The target was an HD domain-containing protein from Bacteroidota.

Target sequence: MKGYNKLRNQALYRLKEELTDDHHYHGLAHTIDVLKVCNAYIKRENIGTLNAKLLRIAALYHDVGFISVYERHEDESARIAKKDMENLGMDKHSVKVVLNLIMATKTPQAPQTILEKIICDADLDYLGREDYYEISNKLYQELKAFKLVSNKEEWIQQQISFLKAHTYHTQFARKNRQPEKERRIKELCSQPN

Starting minibinder sequence: MSEDERYLRRLRREARMLLEVFEDSPEGARIRRILARIARAGLSSREAYELFQRFFRDFVLNN

Structure prediction before any mutation:
Amino acid sequence: MKGYNKLRNQALYRLKEELTDDHHYHGLAHTIDVLKVCNAYIKRENIGTLNAKLLRIAALYHDVGFISVYERHEDESARIAKKDMENLGMDKHSVKVVLNLIMATKTPQAPQTILEKIICDADLDYLGREDYYEISNKLYQELKAFKLVSNKEEWIQQQISFLKAHTYHTQFARKNRQPEKERRIKELCSQPN
Amino acid sequence: MSEDERYLRRLRREARMLLEVFEDSPEGARIRRILARIARAGLSSREAYELFQRFFRDFVLNN
Repeated sequence: MKGYNKLRNQALYRLKEELTDDHHYHGLAHTIDVLKVCNAYIKRENIGTLNAKLLRIAALYHDVGFISVYERHEDESARIAKKDMENLGMDKHSVKVVLNLIMATKTPQAPQTILEKIICDADLDYLGREDYYEISNKLYQELKAFKLVSNKEEWIQQQISFLKAHTYHTQFARKNRQPEKERRIKELCSQPN
Repeated sequence: MSEDERYLRRLRREARMLLEVFEDSPEGARIRRILARIARAGLSSREAYELFQRFFRDFVLNN
């Protein structure tokens, strides 16, 4: 697909240069984590070359909206991706697929296609991993900086609510991530106030 | 942590993240070569970081 390298470079530039230091979680490191997880799914699911590149573009762009807004960042991410893709002359079908993939990450997630399920599970892969607390602490610091959580007690409740509302969509994540996520919920529910 | 240590940690972290994106591609090889040149240039950690930032803009934007 022509223009993939330029889109990748544009997304990396935006995430590196246009986000603030207060984006402790929603930044370059998170996007690279999502991209790496998407690449593992691409291999595991034998995703074809065109669809693989569309998925990677969506992963790279899915959080760029945080440059401008915190709430409804997915809409802004889609707007930015559409503009960048159209400026490079990409076809309407590719644009539509990427926008649908970005919007699929919006909670509550209700993905319909295999690609949408992959990006949704990649976006929240960490919920079922051993590095959950390291990563969630970055989100806590970010939410504090944006005044969206006041203290650790409130943060524990927000984590519990989010983990309970979330569900994995792929067979791989349901088998290999769901059990660890359930362990996290139990651990958080048993913490003293 | 000293100002030099902060710049060095930033450089190492950002270089590692970019290499994870590009891996063994021709672009990754170019990034490794630039990092090696920066390391041999005798620059302060701040100068090395700033030079890497300029390379990042030029390389990633490919203009």

All structures were predicted, and every effect on binding was scored from the modelled interface rather than measured.

## Variant 1

E14Q+M17V+V60S was inferior by the score to the starting design, which remained the current lead. In binder helix 1, the edits removed a negative charge and replaced a flexible methionine with a short, branched valine; in helix 3, they made a hydrophobic position polar. Neither design was placed on the target with confidence, so no contacts could explain the decline.

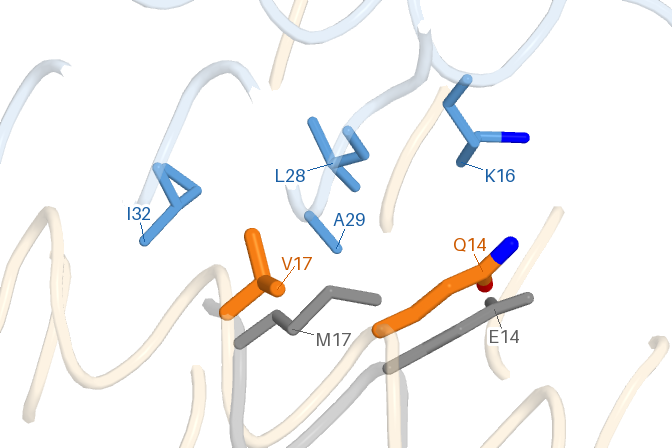
Binder edits M17V and E14Q, with old side chains in gray, new ones in orange, and target K16, L28, A29 and I32 in blue. In every panel, a dashed line is a polar contact in that particular model; some don't hold up in repeat predictions, and the text doesn't count them.

## Variant 2

S25E scored about level with the current lead and was not kept. It put a longer, negatively charged side chain in the loop after binder helix 1. The binding mode remained uncertain, and no partner could be assigned to the new carboxylate.

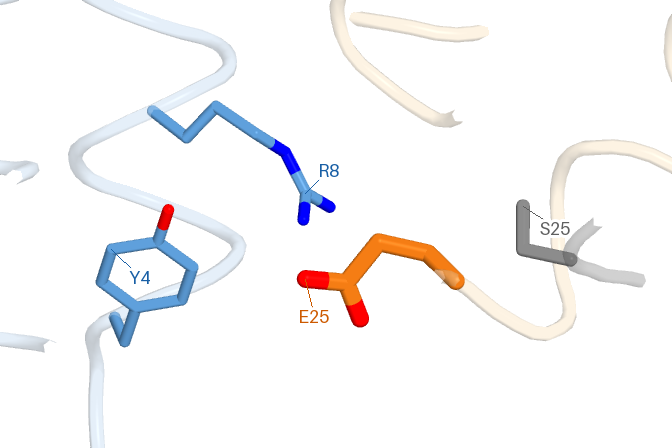
Binder edit S25E, shown with target Y4 and R8.

## Variant 3

L18M left the score essentially unchanged and was set aside. This conservative exchange in binder helix 1 traded a branched hydrophobic side chain for a more flexible one of similar size. Neither version had a reliably modelled interface.

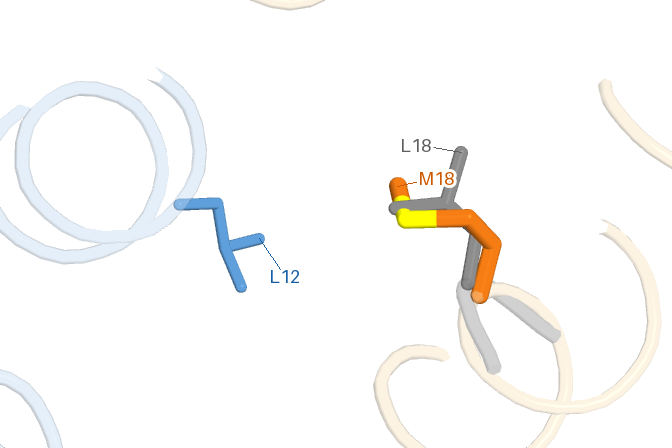
Binder edit L18M, shown with target L12.

## Variant 4

By the score, V21A+F56N was inferior to the current lead. Both edits removed nonpolar surface, one from binder helix 1 and the other from helix 3. That may have left less to bury against the target or within the binder, but the docking was too uncertain to tell.

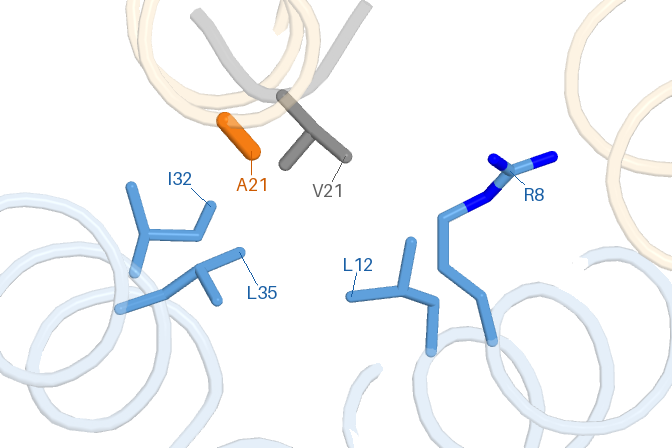
Binder edit V21A, with target R8, L12, I32 and L35.

## Variant 5

M17Y+F22W+F59M was comparable to the current lead by the score and was not carried forward. Binder helix 1 gained aromatic bulk while helix 3 lost a ring. This redistribution of large side chains did not settle where the binder sat.

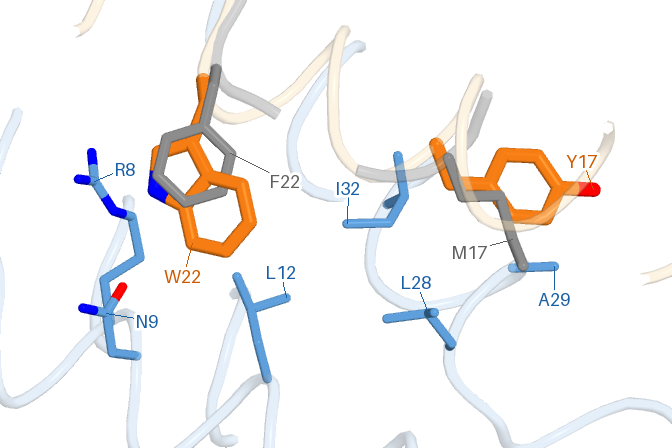
Binder edits M17Y and F22W, with target R8, N9, L12, L28, A29 and I32.

## Variant 6

E14R proved inferior by the score. As a lone edit, it tied the decline to replacing an acid with a long, basic side chain in binder helix 1. Repulsion from the arginines already in that helix, or from basic target residues, was a possible cause, although there were no dependable contacts to support either reading.

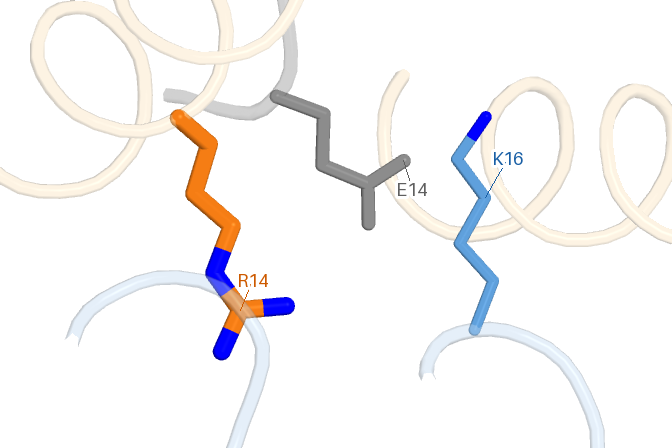
Binder edit E14R, shown with target K16.

## Variant 7

F56V+R57H also scored as inferior to the current lead. At adjacent positions in binder helix 3, it exchanged an aromatic ring for a small branched group and arginine for a shorter, mostly neutral histidine. With the complex still poorly defined, the cause remained open.

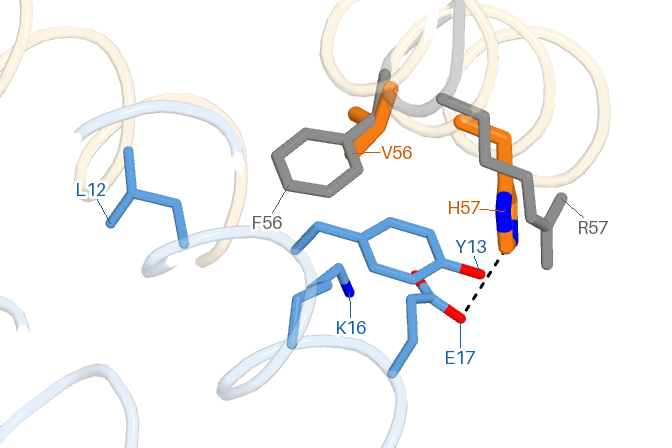
Binder edits F56V and R57H, with target L12, Y13, K16 and E17.

## Variant 8

The pair E14Q+F56M was inferior by the score. Binder position 14 lost its charge but stayed polar, and position 56 lost its ring but stayed hydrophobic. No trustworthy interface emerged, and the effects of the two edits could not be separated.

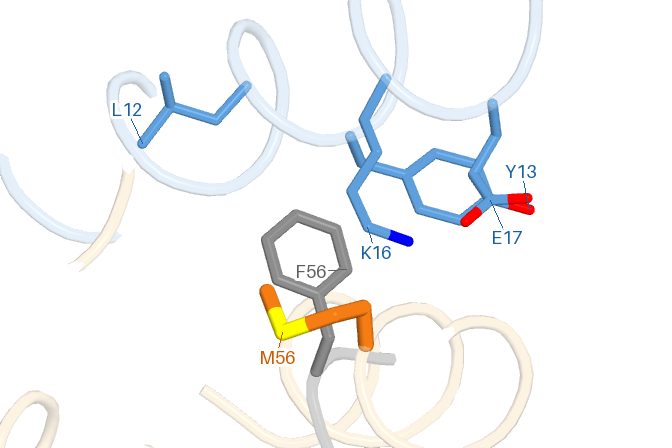
Binder edit F56M, with target L12, Y13, K16 and E17.

## Variant 9

E14T+F56L gave an inferior score, leaving the starting design as the current lead. The same two binder positions now carried a short hydroxyl side chain and an aliphatic one. Threonine's modest helix propensity may have contributed, but the uncertain placement offered no explanation at the interface.

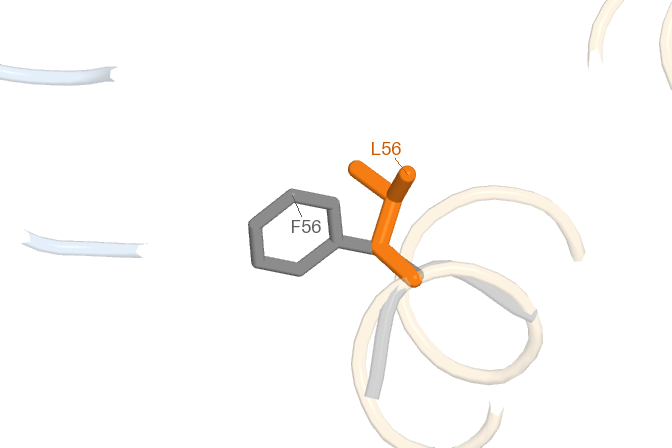
Binder edit F56L, with the old binder laid onto the new pose and no target residue close enough to be drawn.

## Variant 10

V60L was superior by the score and became the current lead. Where the starting design had no well-defined position, this variant docked with L60, in binder helix 3, resting against target N9, L12 and Y13.

Those residues lay on neighbouring turns of one target helix, where the leucine and the tyrosine ring offered nonpolar surface. Leucine reaches one carbon farther than valine and is more readily accommodated in a helix. It may therefore have filled this patch better, steadied the end of binder helix 3, or both.

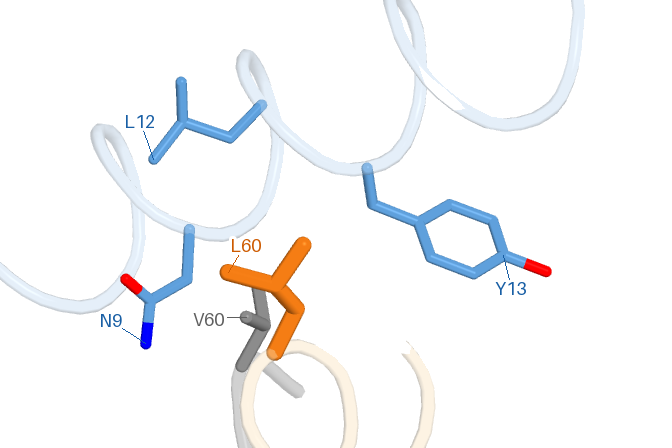
Binder edit V60L, with target N9, L12 and Y13.

## Variant 11

F22S+L60M+L61S was inferior by the score to the current lead, which now carried L60. Before the edits, binder F22 in helix 1 had lain against target R8 and L12. In helix 3, binder L60 had covered target N9, L12 and Y13, and binder L61 had also met Y13.

Afterwards the binder could no longer be placed reliably. The two small, polar serines probably removed useful packing around this target helix, although the share due to any one edit was unknown.

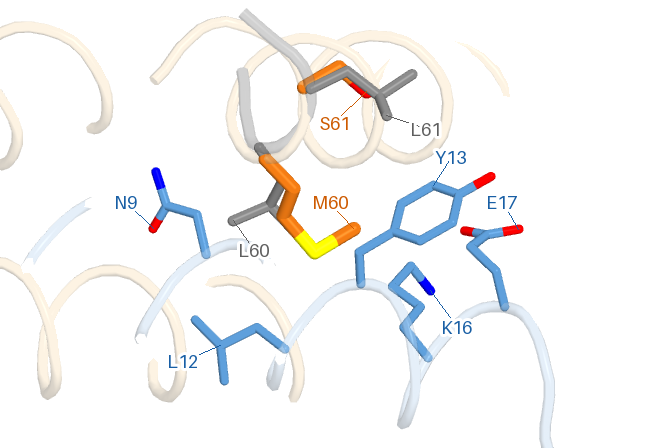
Binder edits L60M and L61S, with target N9, L12, Y13, K16 and E17.

## Variant 12

N63Q made no appreciable difference to the score and was not retained. The binder's terminal asparagine had only grazed target K6 and N9, whereas the glutamine formed a hydrogen bond to N9 through its backbone. Such a bond needs no particular side chain, which may be why the longer amide offered no advantage.

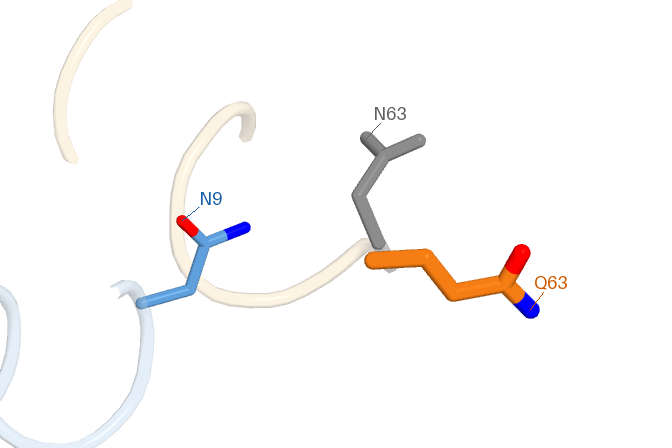
Binder edit N63Q, shown with target N9.

## Variant 13

The score rated M17Q+F59W+L61F inferior to the current lead. Binder M17 had occupied a nonpolar patch formed by target L28, A29 and I32, while binder L61 had contacted target Y13 and binder F59 had just brushed target N9.

The variant lost its defined binding mode. A polar amide was plausibly a poor match for the nonpolar patch, but the larger rings in helix 3 could equally have disturbed the fit.

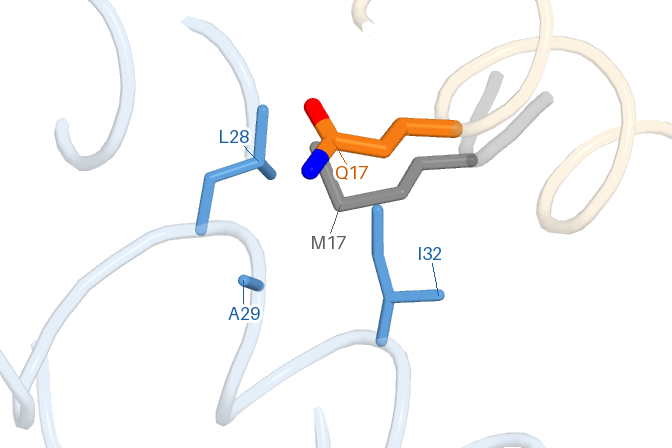
Binder edit M17Q, with target L28, A29 and I32.

## Variant 14

M17Y+Q53A+N63L was likewise inferior by the score. It replaced the methionine lying on target L28, A29 and I32, removed the helix 3 glutamine that hydrogen-bonded to target K16, and made the loosely engaged terminal residue hydrophobic.

The resulting complex was too uncertain for new contacts to be read. Tyrosine may have been too bulky for the patch, and alanine could not offer K16 a side-chain hydrogen bond, but neither effect was isolated.

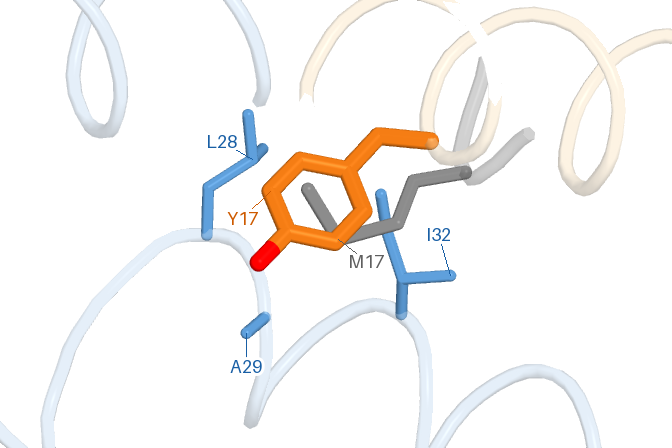
Binder edit M17Y, with target L28, A29 and I32.

## Variant 15

R13E+S25E+Q53S was superior by the score, and all three edits joined V60L in the current lead. Binder S25 had made no lasting contact, whereas E25 reached from the loop to form a salt bridge with target R8. Binder S53 preserved hydrogen bonding to target K16, and binder position 13, in helix 1, had no consistent partner before or after. Elsewhere, binder M17 gained packing against target L28, and the backbone of binder N63 bonded to target N9.

The salt bridge and a less positive binder plausibly suited this basic target surface. However, S25E alone had made no difference in the starting design, so any benefit from it apparently depended on V60L or the accompanying edits.

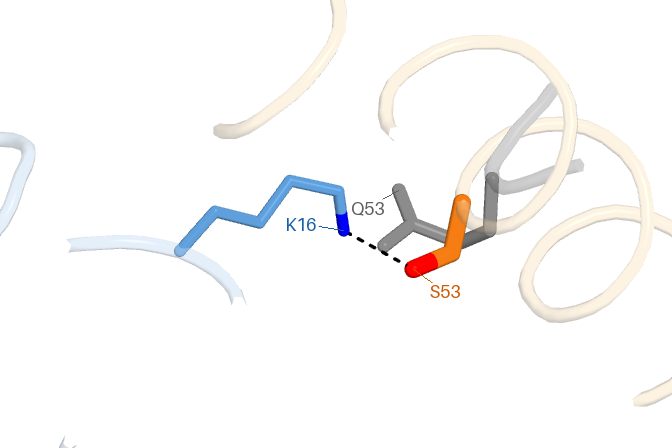
Binder edit Q53S, shown with target K16.

## Variant 16

With M17L+F22Y, the design was superior by the score, and both helix 1 edits were carried forward. Binder L17 covered target L28, A29 and I32, as methionine had. Binder Y22 kept the phenylalanine's packing against target R8 and added a hydrogen bond to target N9.

Both edits preserved the existing chemistry while offering a possible refinement. Leucine has less flexibility to lose on burial than methionine, and tyrosine retains a ring that can lie along an arginine while adding a hydroxyl for a nearby amide. Either could have produced the gain.

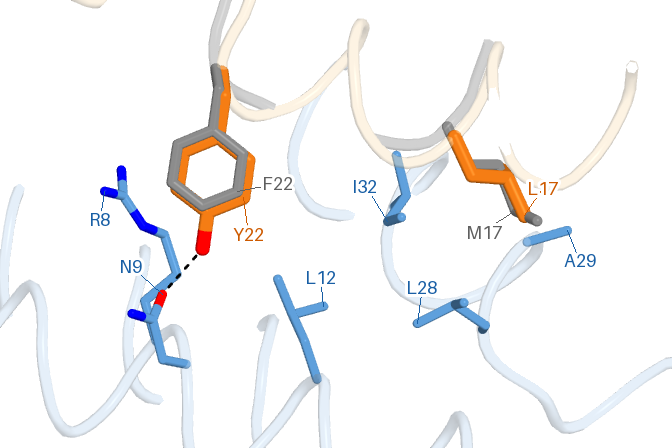
Binder edits M17L and F22Y, with target R8, N9, L12, L28, A29 and I32.

## Variant 17

E14L+L18F+F56M scored as superior and replaced the current lead. In helix 1, binder position 14 gave up a salt bridge with target K16 and instead packed against that lysine. Binder L18 had lacked a stable contact, but the larger F18 reached target L12, K16 and L28. In helix 3, binder F56 had touched target K16 and L28, whereas M56 touched only K16. Binder E20 also lost its contact with target I32.

Lysine has a long hydrocarbon stem, and the new side chains appeared to use it as a hydrophobic surface, with F18 spanning the two target helices. F56M had been part of an inferior variant alongside E14Q, and L18M had changed little. The gain may thus have reflected joint repacking, with the smaller M56 making room for the new ring, and could not be assigned to one edit.

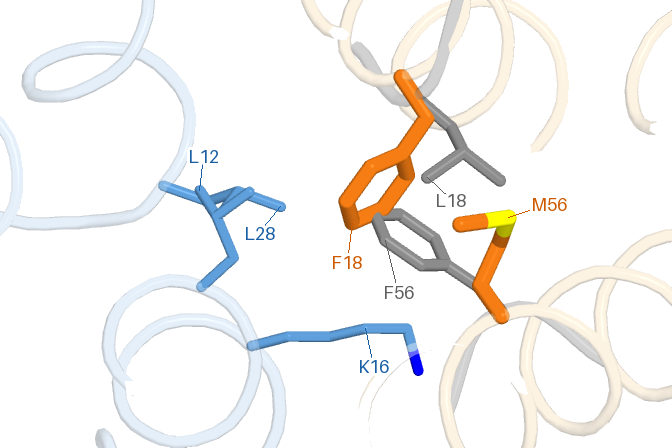
Binder edits L18F and F56M, with target L12, K16 and L28.

## Variant 18

F18Q+E20P+V21A was far inferior by the score and was discarded. In helix 1 of the current lead, F18 had contacted target L12, K16 and L28, E20 had packed and formed a salt bridge with target K36, and V21 had sat against target L12 and I32.

The variant adopted a different pose. Binder Q18 lay against target K36 and hydrogen-bonded to its backbone and to target N39. Binder P20 met target K43, while binder A21 touched N39 and bonded through its backbone to target R56. These new contacts evidently did not compensate for the old ones. Reduced hydrophobic bulk, the missing acid and proline's tendency to break helices could all have contributed.

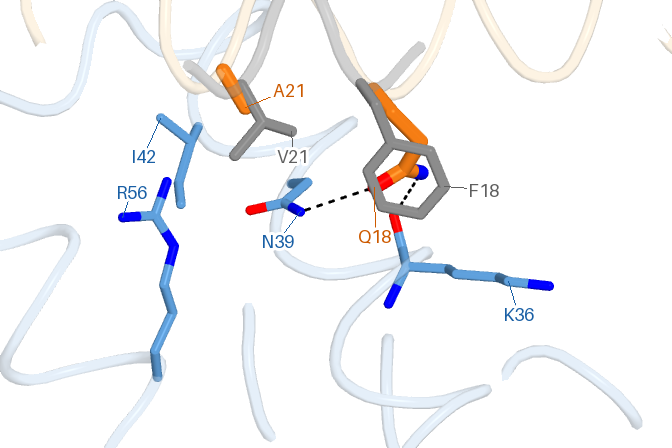
Binder edits F18Q and V21A, with the old binder laid onto the new pose and target K36, N39, I42 and R56 drawn.

## Final design

Variant 17 was the best design overall and was far superior to the start by the score, with a confidently predicted interface. It carried R13E+E14L+M17L+L18F+F22Y+S25E+Q53S+F56M+V60L.

Final sequence: MSEDERYLRRLRELARLFLEVYEDEPEGARIRRILARIARAGLSSREAYELFSRFMRDFLLNN

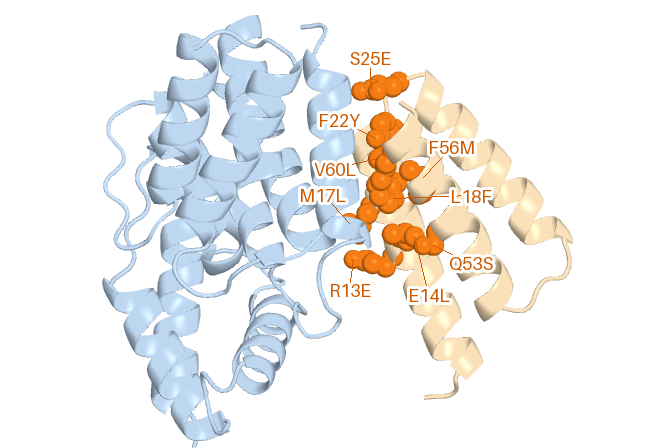
The whole final complex, with the target in pale blue, the binder in pale orange and side chains that differ from the start as orange spheres.

## What the predictions favored

The predictions favored a hydrophobic binder face across two target helices. Leucine at binder position 60, against target N9, L12 and Y13, was the only edit shown to help on its own, and binder L61 and R57 also lay against Y13. In helix 1, the preferred arrangement had an aliphatic L17 on target L28, A29 and I32, a compact V21 on target L12 and I32, and an aromatic F18 between target L12, K16 and L28. Target K16 was best served by nonpolar binder L14 and M56 together with hydrogen bonding from binder S53.

Around this core, the favored design placed acids at binder positions 20 and 25, opposite target K36 and R8 respectively, and a tyrosine at position 22 that engaged target R8 and N9.

The predictions disfavored arginine at binder position 14. Combined edits further suggested avoiding glutamine at binder positions 17 and 18, alanine at 21, serine at 22, 60 and 61, and proline within helix 1.